The target is a response regulator from Sphingobacterium, possibly a single domain of it, with the sequence: MKNLIIILFGKNEEILHTLQRIITGTSGWQAVIQQDLSTCKKYLSSYPVDILLLSSGLSTLEETEIMDHLSYLDHPIGLIKHYGGGSGLLKNEIYSLFPDLIPSK

The starting binder is a nanobody with the sequence: QVQLVESGGGLVQAGDSLRLSCAASGRGFNFDAMGWFRQAPGKERERVASIGWFSGSTDYADSVKGRFTISRDNAKRTLYLQMNTLKPEDTAVYYCAATSYSGKDYWGQGTQVTVSS

Folding the sequences together gives this model.
Amino acid sequence: MKNLIIILFGKNEEILHTLQRIITGTSGWQAVIQQDLSTCKKYLSSYPVDILLLSSGLSTLEETEIMDHLSYLDHPIGLIKHYGGGSGLLKNEIYSLFPDLIPSK
Amino acid sequence: QVQLVESGGGLVQAGDSLRLSCAASGRGFNFDAMGWFRQAPGKERERVASIGWFSGSTDYADSVKGRFTISRDNAKRTLYLQMNTLKPEDTAVYYCAATSYSGKDYWGQGTQVTVSS
């Protein structure tokens, strides 16, 4: 069973807290909310992170800068652009990055 | 900063198989996708196959479906193309390519594949 650390980067607090609750409902999955570009970049450079999730409210410049930053890091991090959708879509997006985590039937 | 180096090309006969490799090195190993492209003399470069780097989702040009298989090893940061049942029309320079999350493209120098009849 794999532990996941997911950064939720966006500006809408209600959406971010909803996504965080959905993620942490799965055992071993953690979500870290980030709303500031500079702080988000520092966190990505300093700590292990498996997924960066982009939520609503980011400017085009912020999206471009964080995606450029992510691409040049020296450890693997997946990207999800989650500008809408419910808990089912979120898990599907995560399983698309990590198919081995899909529960066996 | 990111370097892609292809290997495994060569001269083979029709019906033979070849396996191409592409090693990714340098800083910044997080790709949105990687793929293989080819360019025959006097023709435009065409996509052969692509793979989502983390997801493993694949897509193939119609001309190679069923004969070619793209795969990757994330731990070795290596992309593969298994080419079976090669035909003279597969003769080309084969290029490895990667696309970053921000849409920047990286290309290898290419490896020659020549298929004689």

The site on the target runs from a helix bearing Met67, Leu70, Ser71 and Tyr72, through a loop from Leu73 to Ile77, into a strand at Gly78 and Leu79, with Ser96 to Pro99 alongside. Residues are numbered sequentially along each chain, not by an antibody scheme. All structures and binding effects here are computed, and experiments might show otherwise. Each trial mutates the baseline, the best design so far, and is compared with it.

The first trial combines Gly28Met in the binder's CDR1 with Ser100Asp in CDR3. Gly28 only grazes the target's Ser71, Tyr72 and Leu73, and Ser100 grazes Ser71. The predicted effect is positive, and both mutations enter the baseline. Met28 packs against Ser71 and Tyr72, while Asp100 remains peripheral. The binder's Phe29 and Asn30 gain backbone-to-backbone hydrogen bonds with Ser71, and Asn30 bonds to the Leu73 backbone but stops packing on Pro76. Methionine plausibly covers helix surface that glycine leaves bare, although the two mutations cannot be separated.

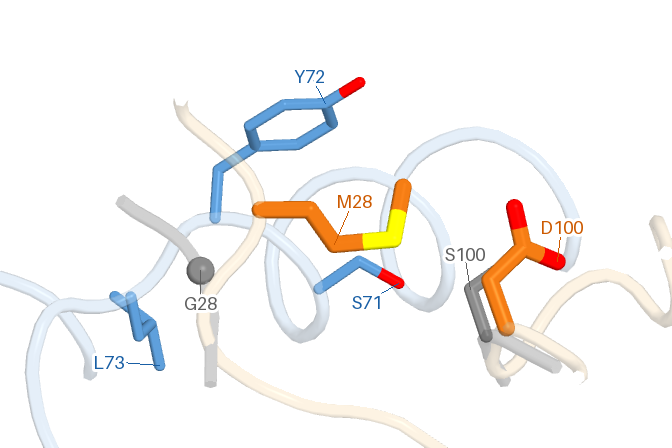
Gly28Met and Ser100Asp beside the target's Ser71, Tyr72 and Leu73, with old side chains in gray, new ones in orange and target residues in blue. Dashes in these pictures mark polar contacts in a single prediction; the text goes by what most predictions agree on, which may be fewer bonds.

Trial 2 pairs Arg27Asn in CDR1 with Tyr101Trp in CDR3. Arg27 rests against the target's Tyr72; Tyr101 packs on Met67, Leu70 and Leu79 and hydrogen-bonds to the Ile77 backbone. Predicted affinity falls sharply, and no reliable bound arrangement emerges. Tryptophan lacks the hydroxyl that presumably makes that bond, and asparagine may be too short to lie along Tyr72.

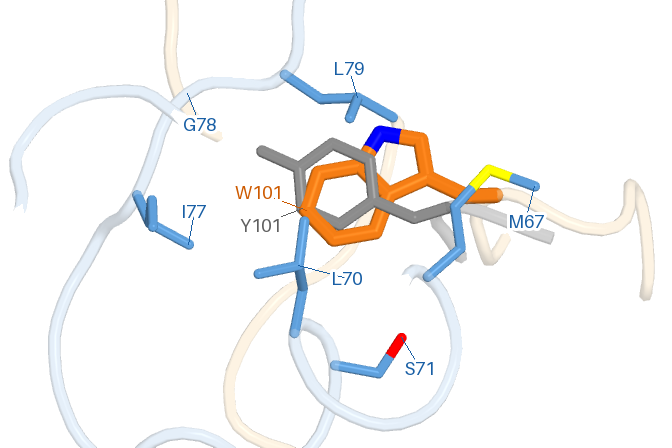
Tyr101Trp with the target's Met67, Leu70, Ile77 and Leu79.

Trial 3 introduces Phe29Glu in CDR1 and Phe54Trp in CDR2. The binder's Phe29 lies against Asp74, His75 and Pro76, and its Phe54 against Pro76, Ile77, Gly78, Leu97 and Phe98. This variant is predicted to bind far more weakly, and its placement is uncertain. Glutamate would trade a ring for a negative charge near Asp74, while tryptophan may overfill the space that phenylalanine occupies.

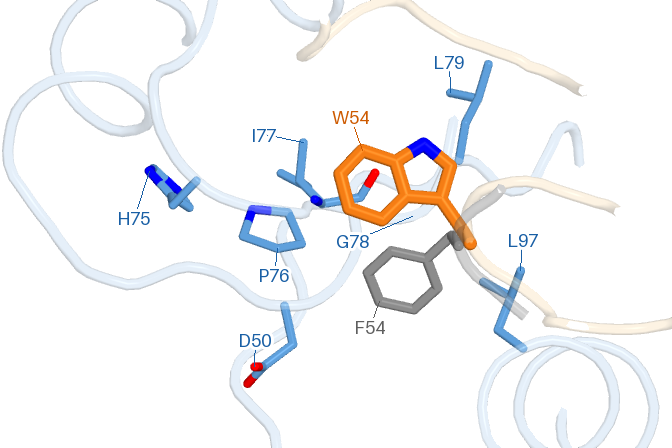
Phe54Trp, overlaid on the baseline pose, with the target's Pro76, Ile77, Gly78 and Leu97.

In trial 4, Asn30Trp in CDR1 accompanies Ser55Leu in CDR2. Asn30 hydrogen-bonds to the target backbone at Leu70, Ser71, Leu73, His75 and Ile77, and Ser55 touches Leu97. The predicted effect is strongly negative, with no dependable pose. A small amide can both donate and accept hydrogen bonds within a tight turn, which a bulky indole probably cannot reproduce, though Leu55 may contribute to the loss.

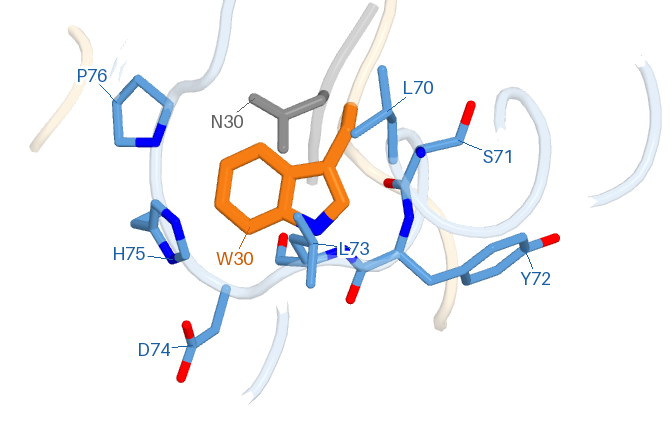
Asn30Trp, overlaid on the baseline pose, beside target residues Leu70 to Pro76.

Trial 5 makes Ser55Ile and Tyr101Asn, replacing the binder's contact with Leu97 and its ring against Met67, Leu70 and Leu79. Predicted affinity falls steeply, and the complex cannot be modelled with confidence. Asparagine is likely too short and polar to cover those nonpolar side chains, and the role of Ile55 is unresolved.

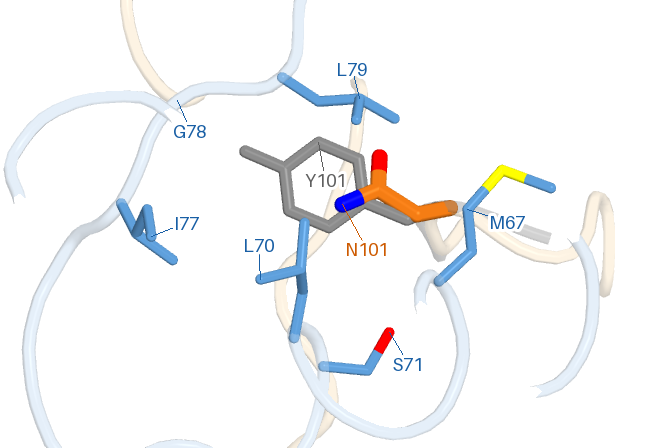
Tyr101Asn, overlaid on the baseline pose, with the target's Met67, Leu70, Ile77 and Leu79.

Trial 6 tests Asp105Pro alone, at a CDR3 position with no persistent target contact. The design is predicted to bind more tightly and becomes the baseline. Pro105 makes no steady contact either, and the bond from the binder's Asn30 to Leu73 disappears, so the contacts do not explain the gain. Proline may restrain the base of the loop, or removing the charge may help.

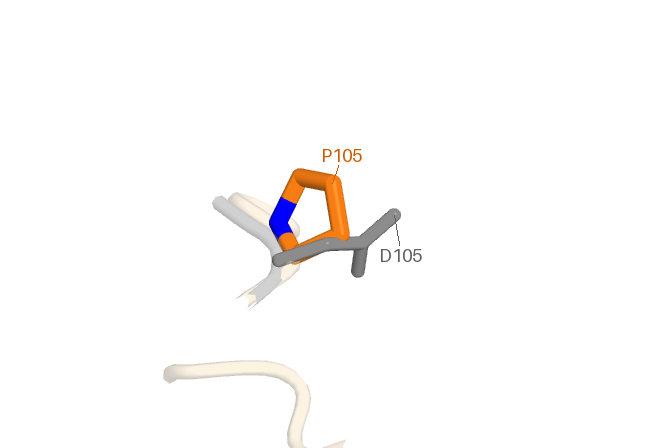
Asp105Pro, with no target residue near enough to be drawn.

Trial 7 combines Ser55Leu with Tyr101Ile, again changing the binder residues that meet Leu97 and the Met67, Leu70 and Leu79 patch. The predicted effect is large and negative, leaving no credible pose. Isoleucine is nonpolar but has neither tyrosine's reach nor a group to bond with Ile77. Hydrophobicity alone may therefore be insufficient, although Leu55 confounds the comparison.

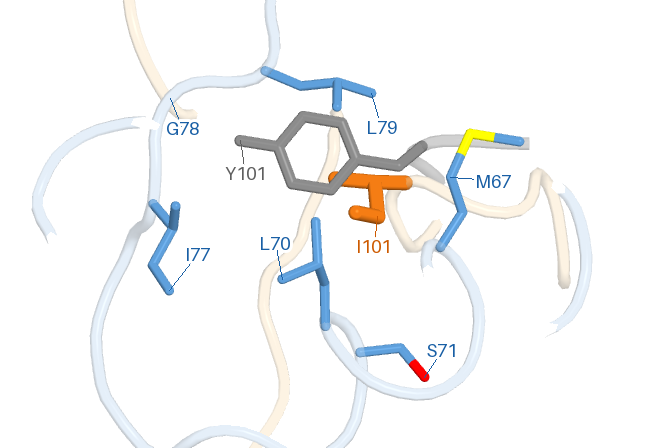
Tyr101Ile with the target's Met67, Leu70, Ile77 and Leu79.

Trial 8 brings together Asn30Arg and, in CDR2, Ser57Thr. Asn30 now bonds to the target backbone at Leu70, Ser71, His75 and Ile77, whereas Ser57 merely brushes Ser96 and Pro99. Much weaker binding is predicted, without a well-defined complex. Arginine donates hydrogen bonds readily but, like tryptophan, is probably too large here; the conservative change at 57 seems the less likely cause.

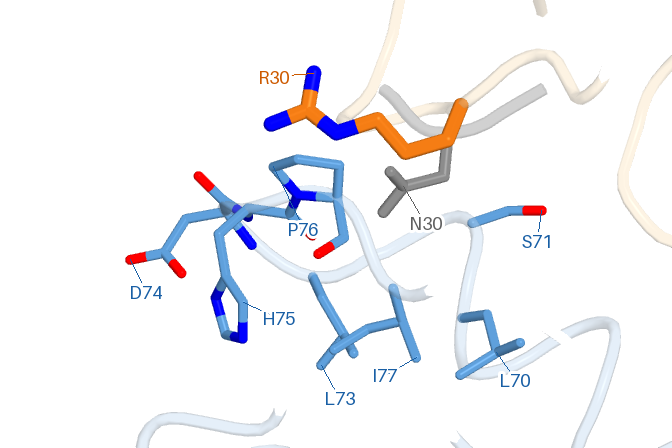
Asn30Arg with the target's Leu70, Ser71, His75 and Ile77.

Trial 9 pairs Thr58Pro in CDR2 with Ser102Gly in CDR3. Thr58 has no steady contact with the target, and Ser102, which initially hydrogen-bonded to Asp68, now only skims Thr64, Met67 and Asp68. Predicted affinity rises, and both mutations are carried forward. Pro58 makes no lasting contact and Gly102 just brushes Met67, so no new interaction accounts for the result. Altered loop conformations are a possible explanation.

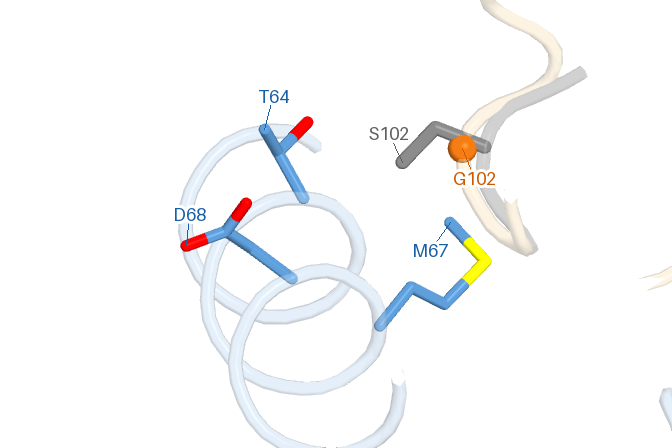
Ser102Gly with the target's Thr64, Met67 and Asp68.

Trial 10 couples Ser57Leu with Tyr101Trp. The serine sits lightly against the target's Ser96 and Pro99, and the tyrosine still spans Met67, Leu70, Leu79 and the Ile77 backbone. The variant is predicted to bind much more weakly and finds no convincing pose. A similar loss with a different partner mutation strengthens the suspicion that tryptophan fits poorly at 101.

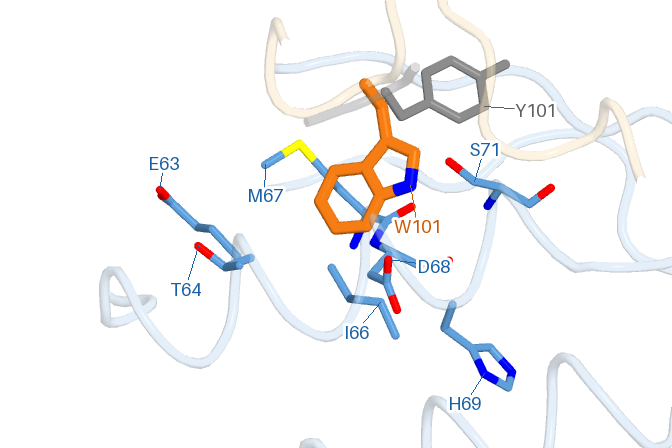
Tyr101Trp, overlaid on the baseline pose, with the target's Thr64, Met67, Asp68 and Ser71.

Trial 11 makes only Tyr101Asp, replacing the ring that packs on Met67, Leu70 and Leu79 and bonds to Ile77. Predicted affinity falls greatly, and the binder can no longer be placed reliably. Here the loss belongs to position 101 alone. Aspartate probably forfeits both the packing and the hydrogen bond while putting a charge against nonpolar surface.

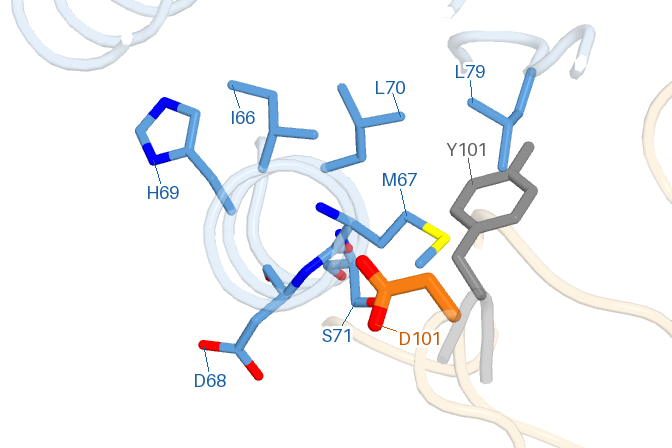
Tyr101Asp, overlaid on the baseline pose, with the target's Met67, Asp68, Leu70 and Leu79.

Trial 12 combines Gly52Phe in CDR2 with the reversion Asp100Ser. Gly52 has no regular target contact, and Asp100 grazes Ser71. The predicted effect is negative, so neither is kept. Phe52 gains no steady contact, Ser100 still grazes Ser71, and the binder's Asn30 recovers its bond to Leu73. These contacts do not explain the decline, which might reflect crowding within the binder or the loss of aspartate.

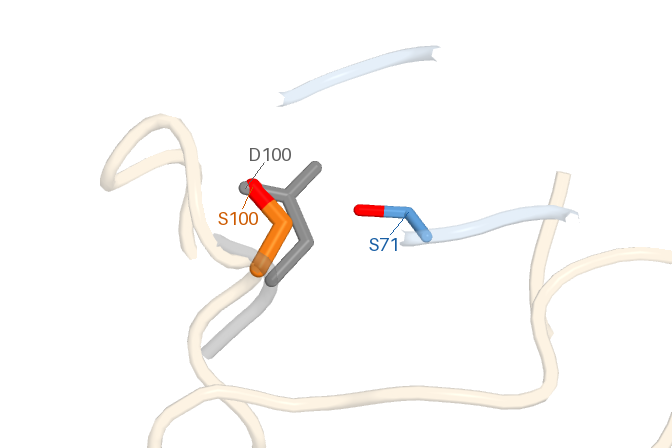
Asp100Ser beside the target's Ser71.

Trial 13 introduces Arg27Lys and Phe54Ser. Arg27 packs on the target's Tyr72, and Phe54 on the surface formed by Pro76 to Gly78, Leu97 and Phe98. A steep fall in affinity is predicted, with no trustworthy pose. Lysine preserves the charge and much of the length of arginine, so stripping the ring from that largely nonpolar surface is the likelier cause.

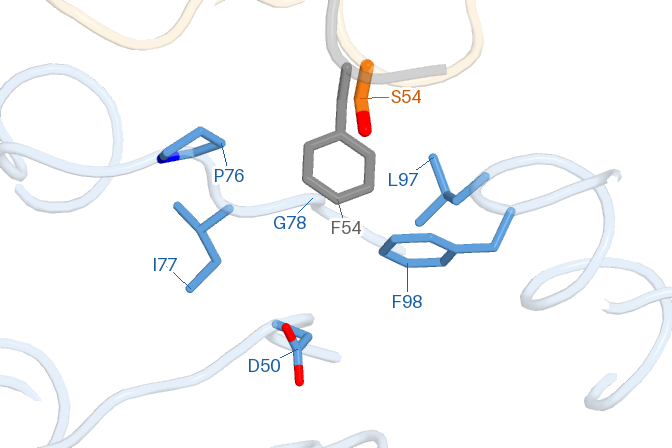
Phe54Ser with the target's Pro76, Ile77, Gly78, Leu97 and Phe98.

Trial 14 makes Phe29Asn and Ser55Gly. Phe29 packs on Asp74, His75 and Pro76 while its backbone bonds to Ser71, and Ser55 rests on Leu97. The predicted effect is strongly negative. Asn29 keeps the Ser71 bond and adds one to the Leu73 backbone, but the ring's packing is gone, and Gly55 only skims Ser96 and Leu97. The extra hydrogen bond apparently cannot offset what the pair gives up.

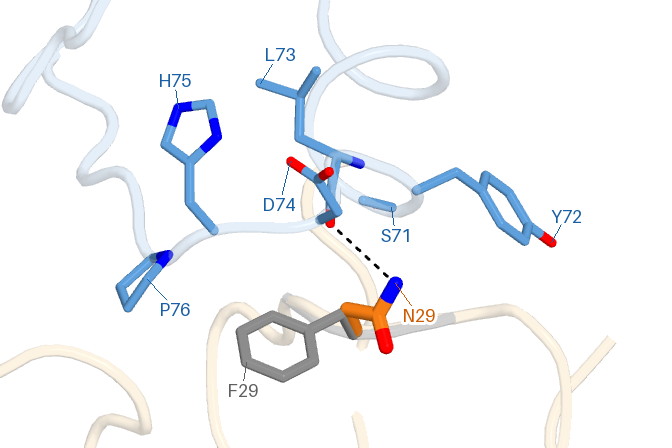
Phe29Asn beside target residues Ser71 to Pro76.

Trial 15 pairs Phe29Tyr with Tyr101Arg, altering the binder's rings against the Asp74 to Pro76 loop and the Met67, Leu70 and Leu79 patch. The design is predicted to bind far more weakly, and its position is unresolved. Arginine has reach but puts a flexible, charged group on nonpolar surface. That could suffice to explain the loss, so tyrosine at 29 cannot be judged.

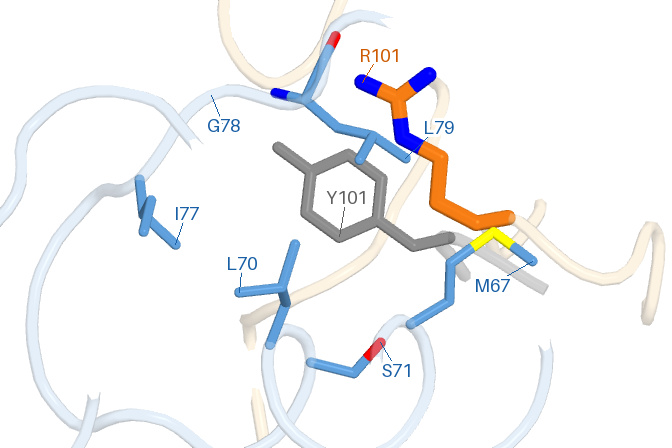
Tyr101Arg, overlaid on the baseline pose, with the target's Met67, Leu70, Ile77 and Leu79.

Trial 16 combines Ser55Asn, at the contact with Leu97, and Gly102Val, where the binder just brushes Met67. Predicted affinity falls, and the baseline stands. Asn55 keeps the Leu97 contact and bonds to the Ser96 backbone, Val102 packs on Thr64, Met67 and Asp68, and Asn30 again bonds to Leu73. However, the binder's Phe29 loses its packing on Asp74, His75 and Pro76, and its Asp100 approaches the like-charged Asp68 of the target. The added bulk may shift the binder, costing more than the local contacts return.

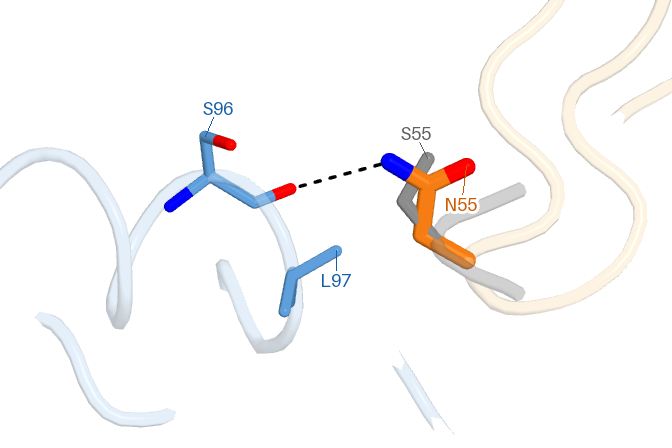
Ser55Asn with the target's Ser96 and Leu97.

The best design is that of trial 9, carrying Gly28Met, Thr58Pro, Ser100Asp, Ser102Gly and Asp105Pro. It is predicted to bind much more tightly than the starting nanobody, with moderate confidence in the modelled interface. Its sequence is: QVQLVESGGGLVQAGDSLRLSCAASGRMFNFDAMGWFRQAPGKERERVASIGWFSGSPDYADSVKGRFTISRDNAKRTLYLQMNTLKPEDTAVYYCAATDYGGKPYWGQGTQVTVSS

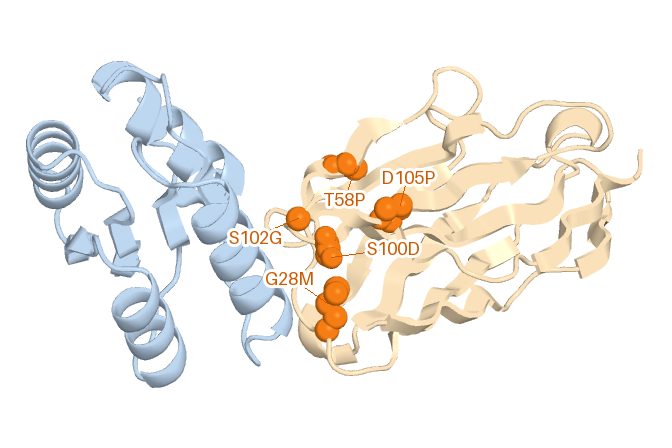
The final complex, with the target in pale blue, the binder in pale orange and side chains that differ from the start as orange spheres.

For this target, the predictions favor a compact amide at binder position 30, bonding to the exposed backbone between Leu70 and Ile77, surrounded by aromatic residues. Tyr101 covers Met67, Leu70 and Leu79 while bonding to Ile77, Phe54 lies across Pro76 to Gly78, Leu97 and Phe98, and Phe29 rests on Asp74 to Pro76. The evidence is firmest for Tyr101, since the others change only in pairs. At the rim, the predictions favor the long side chains of Arg27 and Met28 against Tyr72, small residues at 55 and 102, and proline at 105 and perhaps 58, away from the contact surface. They disfavor enlarging Asn30, exchanging the rings for charged, smaller or bulkier groups, and adding peripheral contacts at the expense of the central packing.